The target was an acetyltransferase of the GNAT family from Eubacteriales. Its binding site combined a largely hydrophobic helix and loop with a stretch of strands bearing both nonpolar and acidic side chains.

The target sequence was: MKIEYRKAETEDAEMLVNIYNASFYSDYRRFGACPGYGKTIEMMEASIRDNPKYIILCDNKPVGCVSCKMQEMRVYEITCLCIVPEYQGKGIGTQAVRFVKTLYEDWEKITLVTPVDKKENVKFYTEKCGFRIVSTETDGNVELARFVLEKQISTAE

The starting design, a 77-residue minibinder, was: MKLSPEIIEALDEVDSIMAILATPQNSDVSDEEALKNYLELLKKLMEKRGIDPDEIDEAVIEEVKKRLEKRRKRLQR

The binder's first two helices lay against the target's Phe31 to Pro35 segment, the loop between them reached toward target Thr79, and arginines on the third helix paired with target Glu137 and Asp139. All structures and outcomes here came from computation, with nothing measured at the bench. Each variant was built on the best design so far, the incumbent, and its edits were kept only if it took over that role.

The first variant changed asparagine 26 to isoleucine and glutamine 76 to tryptophan, and it scored level with the start. In the binder's loop, Asn26 had rested against target Phe24 and Pro35, whereas isoleucine only grazed Thr79. The tryptophan found nonpolar partners in target Val113 and Leu144, but the neighbouring binder Arg77 lost its salt bridge to Glu137. Gains and losses may have cancelled.

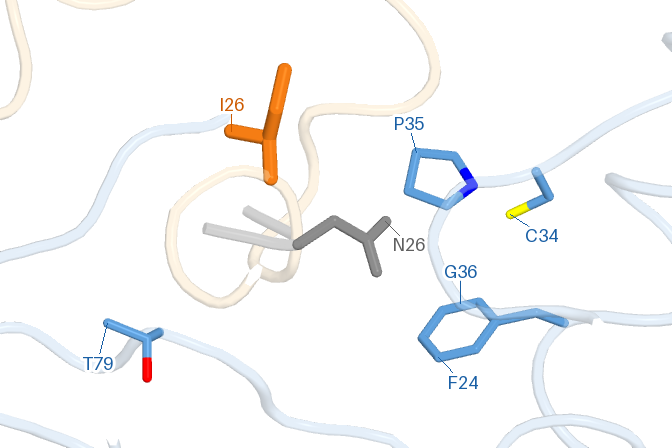
Asparagine 26 to isoleucine near target Phe24, Pro35 and Thr79, with the old side chain gray, the new one orange and target residues blue. Dashes in these pictures mark polar contacts in a single prediction; the text counts only contacts that most of the models share.

Changing valine 29 to serine gave a better predicted binder, which became the incumbent. This loop position traded a nonpolar contact with target Pro35 for a hydrogen bond to target Lys39. Elsewhere, binder Ser16 added a hydrogen bond to Asn141 and binder Glu40 met Ala33. The edit stood alone, so the gain belonged to it, though either serine's hydroxyl or its smaller size could have been responsible.

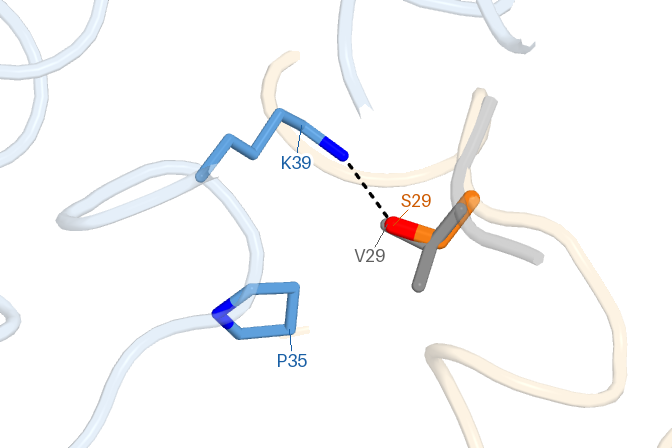
Valine 29 to serine, beside target Pro35 and Lys39.

Next came proline 24 to glycine with asparagine 37 to valine, a pair that scored far above the incumbent and was carried forward. The backbone hydrogen bond at loop position 24 moved from target Cys80 to Val113, and the flanking binder residues gained contacts with target Val113, Leu144 and Leu81. On the second helix, valine covered target Ala33, Cys34 and Pro35, where asparagine had reached only the proline. Glycine's flexibility plausibly let the loop reseat while valine suited a nonpolar patch, but their shares could not be separated.

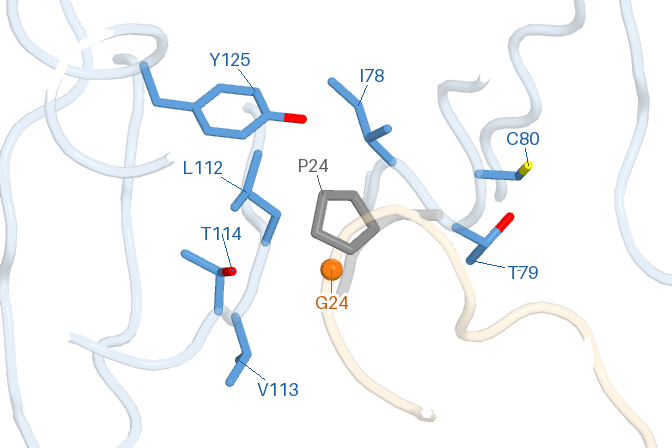
Proline 24 to glycine, among target residues including Cys80, Leu112 and Val113.

A variant taking alanine 22 to histidine and glutamate 33 to tyrosine was a much poorer predicted binder. Both new rings leaned on target Pro35, and the tyrosine hydrogen-bonded to the backbone of target Tyr37. However, the second helix gave up its salt bridge to target Lys39, and binder Ser27 lost a hydrogen bond to the Thr79 backbone. The missing charge or the added bulk may have outweighed the new contacts.

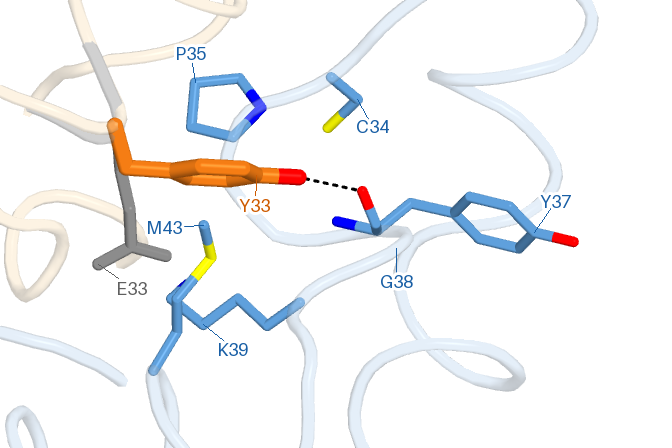
Glutamate 33 to tyrosine, with target Pro35, Tyr37, Lys39 and Met43.

Editing glutamine 25 to asparagine and serine 29 to alanine made no appreciable difference. The shorter amide stayed against target Leu81 but hydrogen-bonded to Tyr125 in place of Asn121 and the Leu81 backbone. Alanine could not keep the bond to target Lys39. Unless the asparagine compensated, this suggested that smallness mattered more at position 29 than the hydroxyl did.

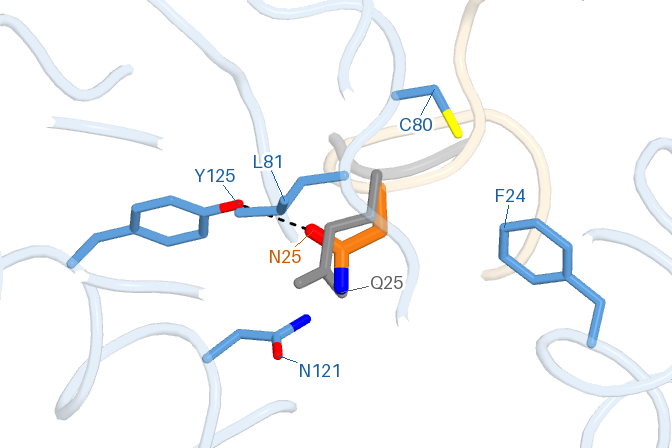
Glutamine 25 to asparagine, near target Leu81, Asn121 and Tyr125.

With leucine 21 to methionine and arginine 74 to lysine, the design scored below the incumbent. Methionine, on the first helix, touched the same target residues as leucine: Asp27, Phe31, Cys34 and Pro35. The clearer change was on the third helix, where arginine had lain along target Glu137 and paired with Asp139, while lysine only hydrogen-bonded to the Thr138 backbone. That lost ion pair seemed the likelier cause.

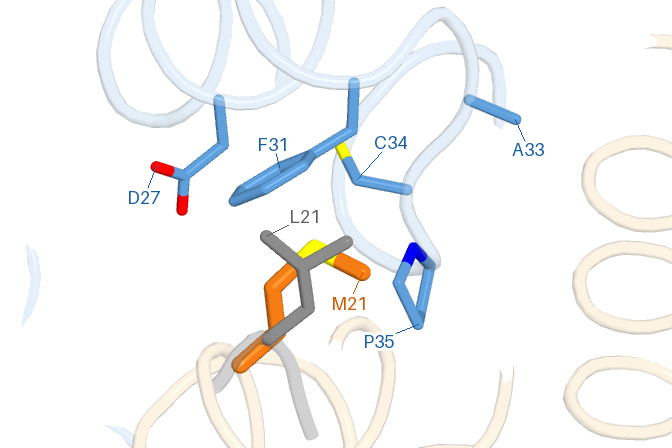
Leucine 21 to methionine, with target Asp27, Phe31, Cys34 and Pro35.

Serine 29 to aspartate, together with arginine 71 to lysine, produced a poorer predicted binder. One might have expected aspartate to pair with target Lys39, but it sat against Pro35, an unrewarding neighbour for a charge, and the serine's hydrogen bond disappeared. On the third helix, lysine preserved the salt bridge to target Asp139. Suspicion therefore fell more on the aspartate, although neither edit was tested alone.

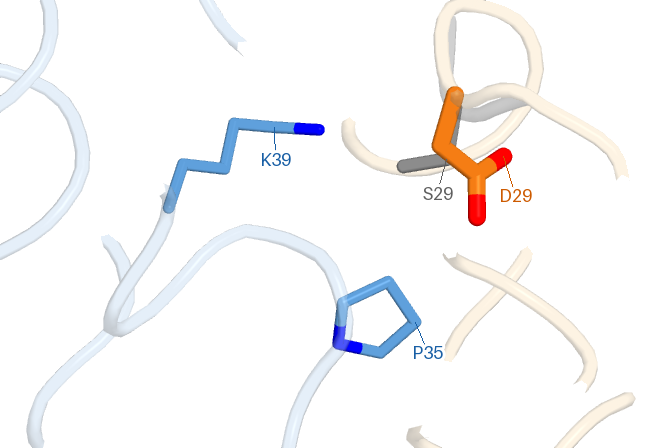
Serine 29 to aspartate, beside target Pro35 and Lys39.

The variant carrying glutamate 33 to glutamine and arginine 71 to glutamine scored below the incumbent. The amides still made hydrogen bonds, from position 33 to the backbone of target Pro35 and from position 71 to target Asp139. Yet the salt bridges to Lys39 and Asp139 were both gone, implying that neutral polarity was an inadequate substitute for charge in at least one place.

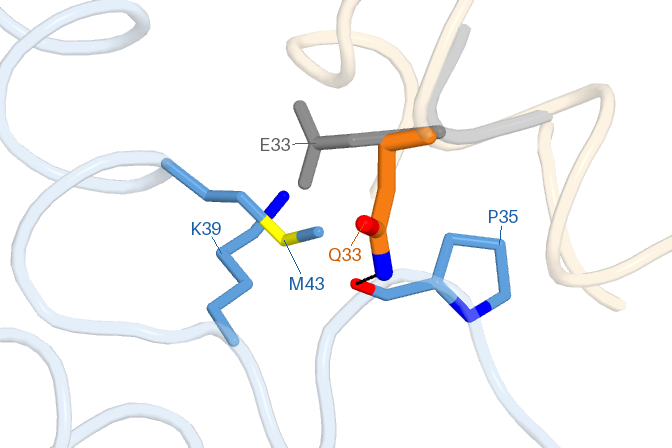
Glutamate 33 to glutamine, near target Pro35, Lys39 and Met43.

Changing leucine 21 to valine and leucine 75 to aspartate left the design about even with the incumbent. Valine, though shorter, retained leucine's partners around target Phe31. Near the binder's C terminus, position 75 switched its backbone hydrogen bond from target Arg146 to target Gln71. It had been engaging through its main chain, which may explain why so different a side chain was tolerated.

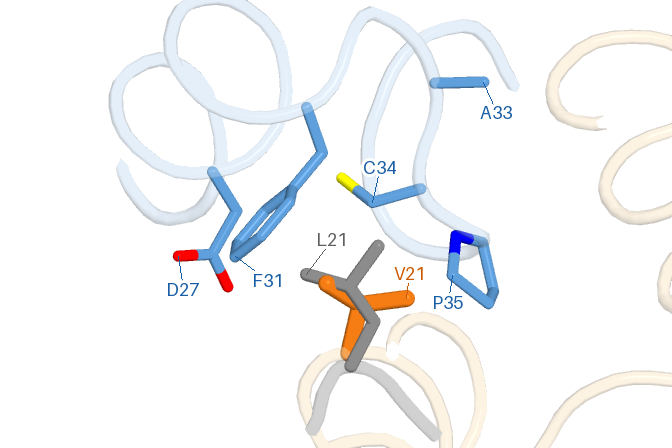
Leucine 21 to valine, with target Asp27, Phe31, Cys34 and Pro35.

Leucine 41 to alanine and arginine 71 to glutamate together scored far below the incumbent. On the second helix, leucine had covered target Phe31 and Ala33, and alanine scarcely reached the latter. Glutamate put a negative charge beside target Asp139, where there had been a salt bridge. Lost hydrophobic packing and charge repulsion probably both contributed.

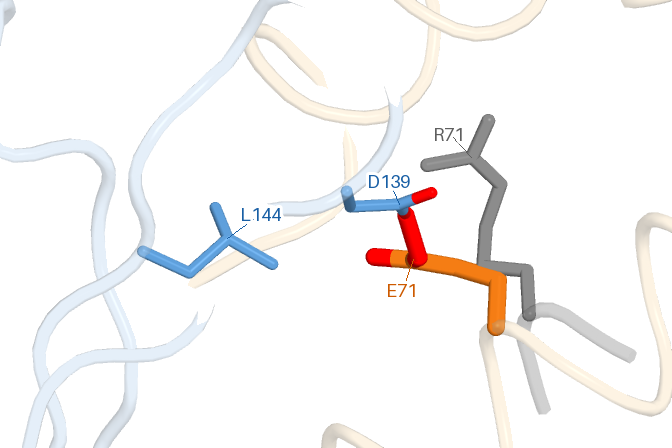
Arginine 71 to glutamate, near target Asp139 and Leu144.

The combination of leucine 21 to alanine and alanine 22 to serine was a poorer predicted binder. Position 21 held on to target Phe31 but no longer reached Asp27, Cys34 or Pro35, although the serine, next door in the loop, picked up Pro35. Given that valine had been tolerated, alanine was probably too small to fill this patch.

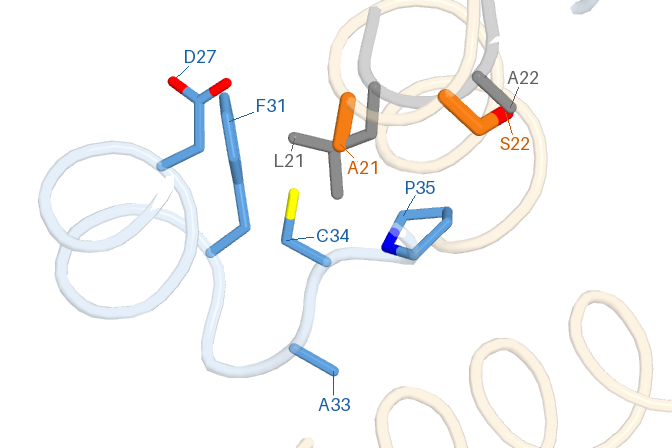
Leucine 21 to alanine and alanine 22 to serine, with target Asp27, Phe31, Cys34 and Pro35.

After alanine 19 to glutamate and leucine 41 to tyrosine, the design scored far below the incumbent. The binder could not be placed reliably on the target, leaving only the old contacts to reason from. Ala19, on its first helix, had sat against target Asp139 and Val142, where glutamate would risk repulsion. Tyrosine might also have crowded target Phe31 and Ala33.

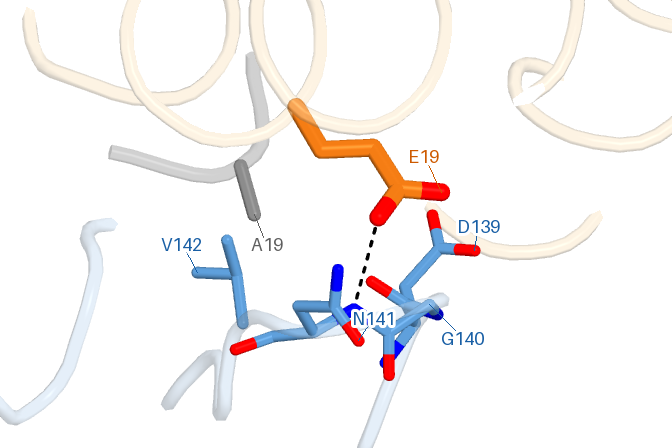
Alanine 19 to glutamate, beside the target segment from Asp139 to Val142.

Lysine 36 to isoleucine and lysine 44 to isoleucine, both on the second helix, gave a better predicted binder and a new incumbent. The contacts did not explain it: position 36 still only skimmed target Met43, and position 44 lay on target Gly32 as before. Removing positive charge from the helix that passed target Lys39 might have helped, but that was conjecture.

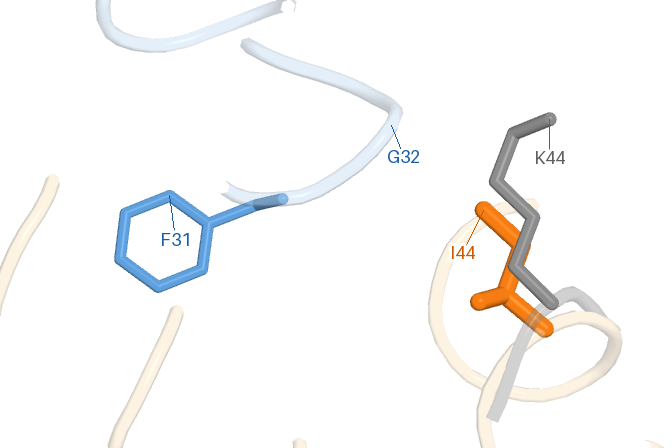
Lysine 44 to isoleucine, near target Phe31 and Gly32.

A variant with serine 27 to isoleucine and glutamine 76 to lysine scored below this incumbent. In the loop, isoleucine pressed against target Glu77 and Thr79, which serine had merely brushed, and position 76 gained a backbone hydrogen bond to target Gln71. Added contacts offered no obvious reason for a decline, though covering polar groups with a hydrocarbon can carry a desolvation cost.

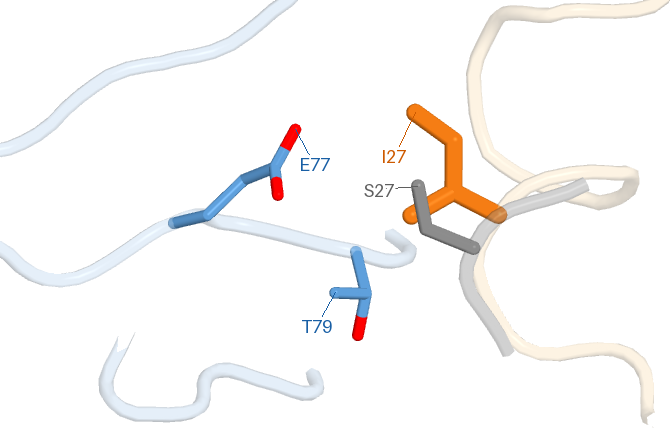
Serine 27 to isoleucine, beside target Glu77 and Thr79.

Taking alanine 19 to leucine and arginine 74 to glutamate yielded a poorer predicted binder. Leucine reached nothing beyond alanine's partners, target Asp139 and Val142, and binder Ser16 lost its hydrogen bond to the Asn141 backbone. Glutamate gave up the salt bridges to target Glu137 and Asp139 and brought a like charge close to the latter. The charge reversal was a ready explanation, but bulk at position 19 may have contributed.

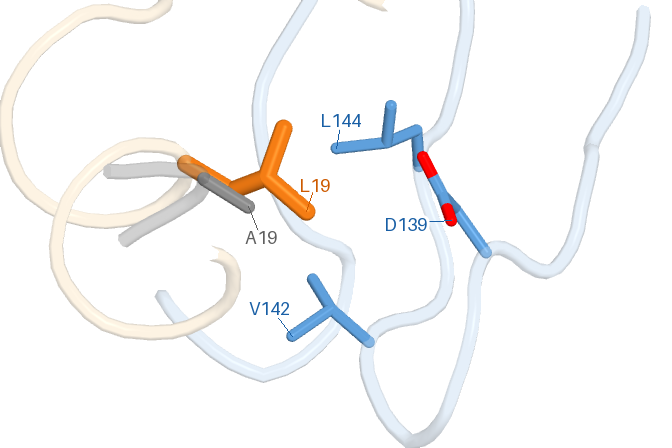
Alanine 19 to leucine, with target Asp139, Val142 and Leu144.

The single edit of methionine 46 to phenylalanine scored on a par with the incumbent. Neither side chain at this second-helix position made lasting contact with the target, so the interface presumably felt little of the swap.

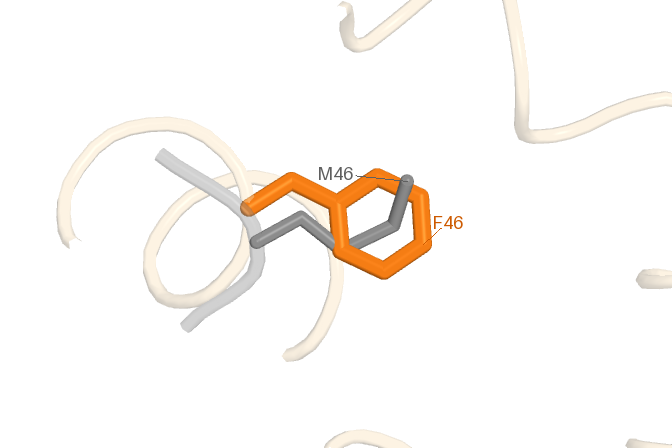
Methionine 46 to phenylalanine, with no target residue near enough to be drawn.

Changing glutamate 40 to lysine gave neither a better nor a poorer predicted binder. Lysine settled more fully against target Ala33, and binder Gln76 gained a backbone hydrogen bond to target Gln71. This second-helix position had no charged partner on the target in either form, which probably made the reversal harmless.

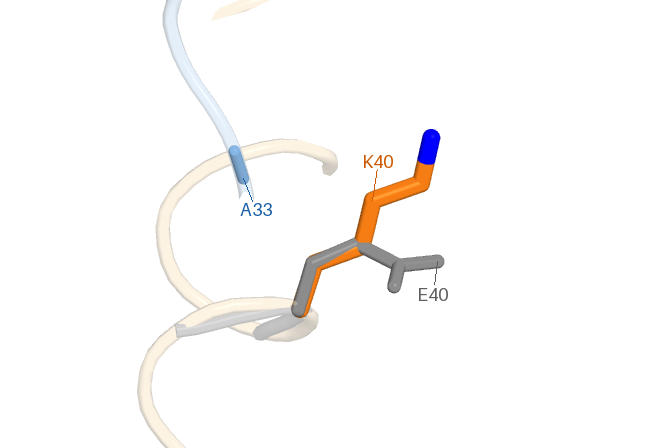
Glutamate 40 to lysine, beside target Ala33.

The best design overall thus carried valine 29 to serine, proline 24 to glycine, asparagine 37 to valine, and lysines 36 and 44 to isoleucine. It scored far above the start, and its interface was predicted with confidence.

Its sequence was: MKLSPEIIEALDEVDSIMAILATGQNSDSSDEEALIVYLELLKILMEKRGIDPDEIDEAVIEEVKKRLEKRRKRLQR

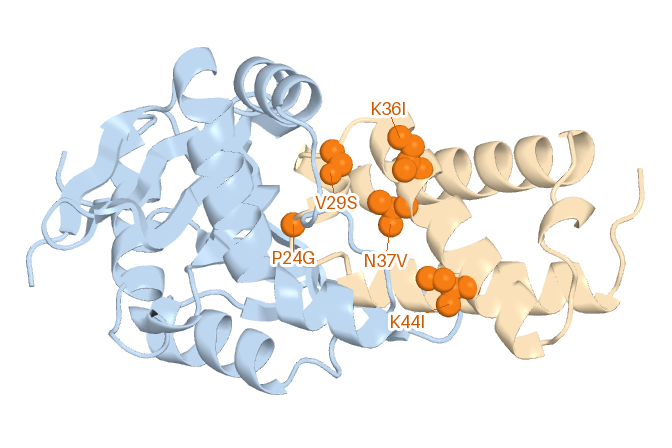
The whole final complex, with the target pale blue, the binder pale orange and side chains that differ from the start as orange spheres.

For this target, the predictions favored a hydrophobic face against the Phe31 to Pro35 segment, supplied by binder Ile17, Ile20, Leu21, Val37 and Leu41, with Ile44 at its edge. Medium-sized aliphatic side chains appeared to suit that face, and valine seemed sufficient at position 21. Around it they favored complementary charges: binder Arg71 and Arg74 at the target's Glu137 and Asp139 patch, and binder Glu33 opposite target Lys39. Binder Asp28 also paired with target Lys53, though it was never varied. The binder's loop did best with small residues, namely glycine at 24 and serine at 27 and 29, with alanine apparently acceptable at 29.

The changes to avoid were inferred from paired edits, so each remained tentative. In the binder, the predictions disfavored acids at 19, 71 or 74 near target Asp139, neutralizing the salt bridges, trimming 21 or 41 to alanine, enlarging 19, 27 or 41, and placing aspartate at 29.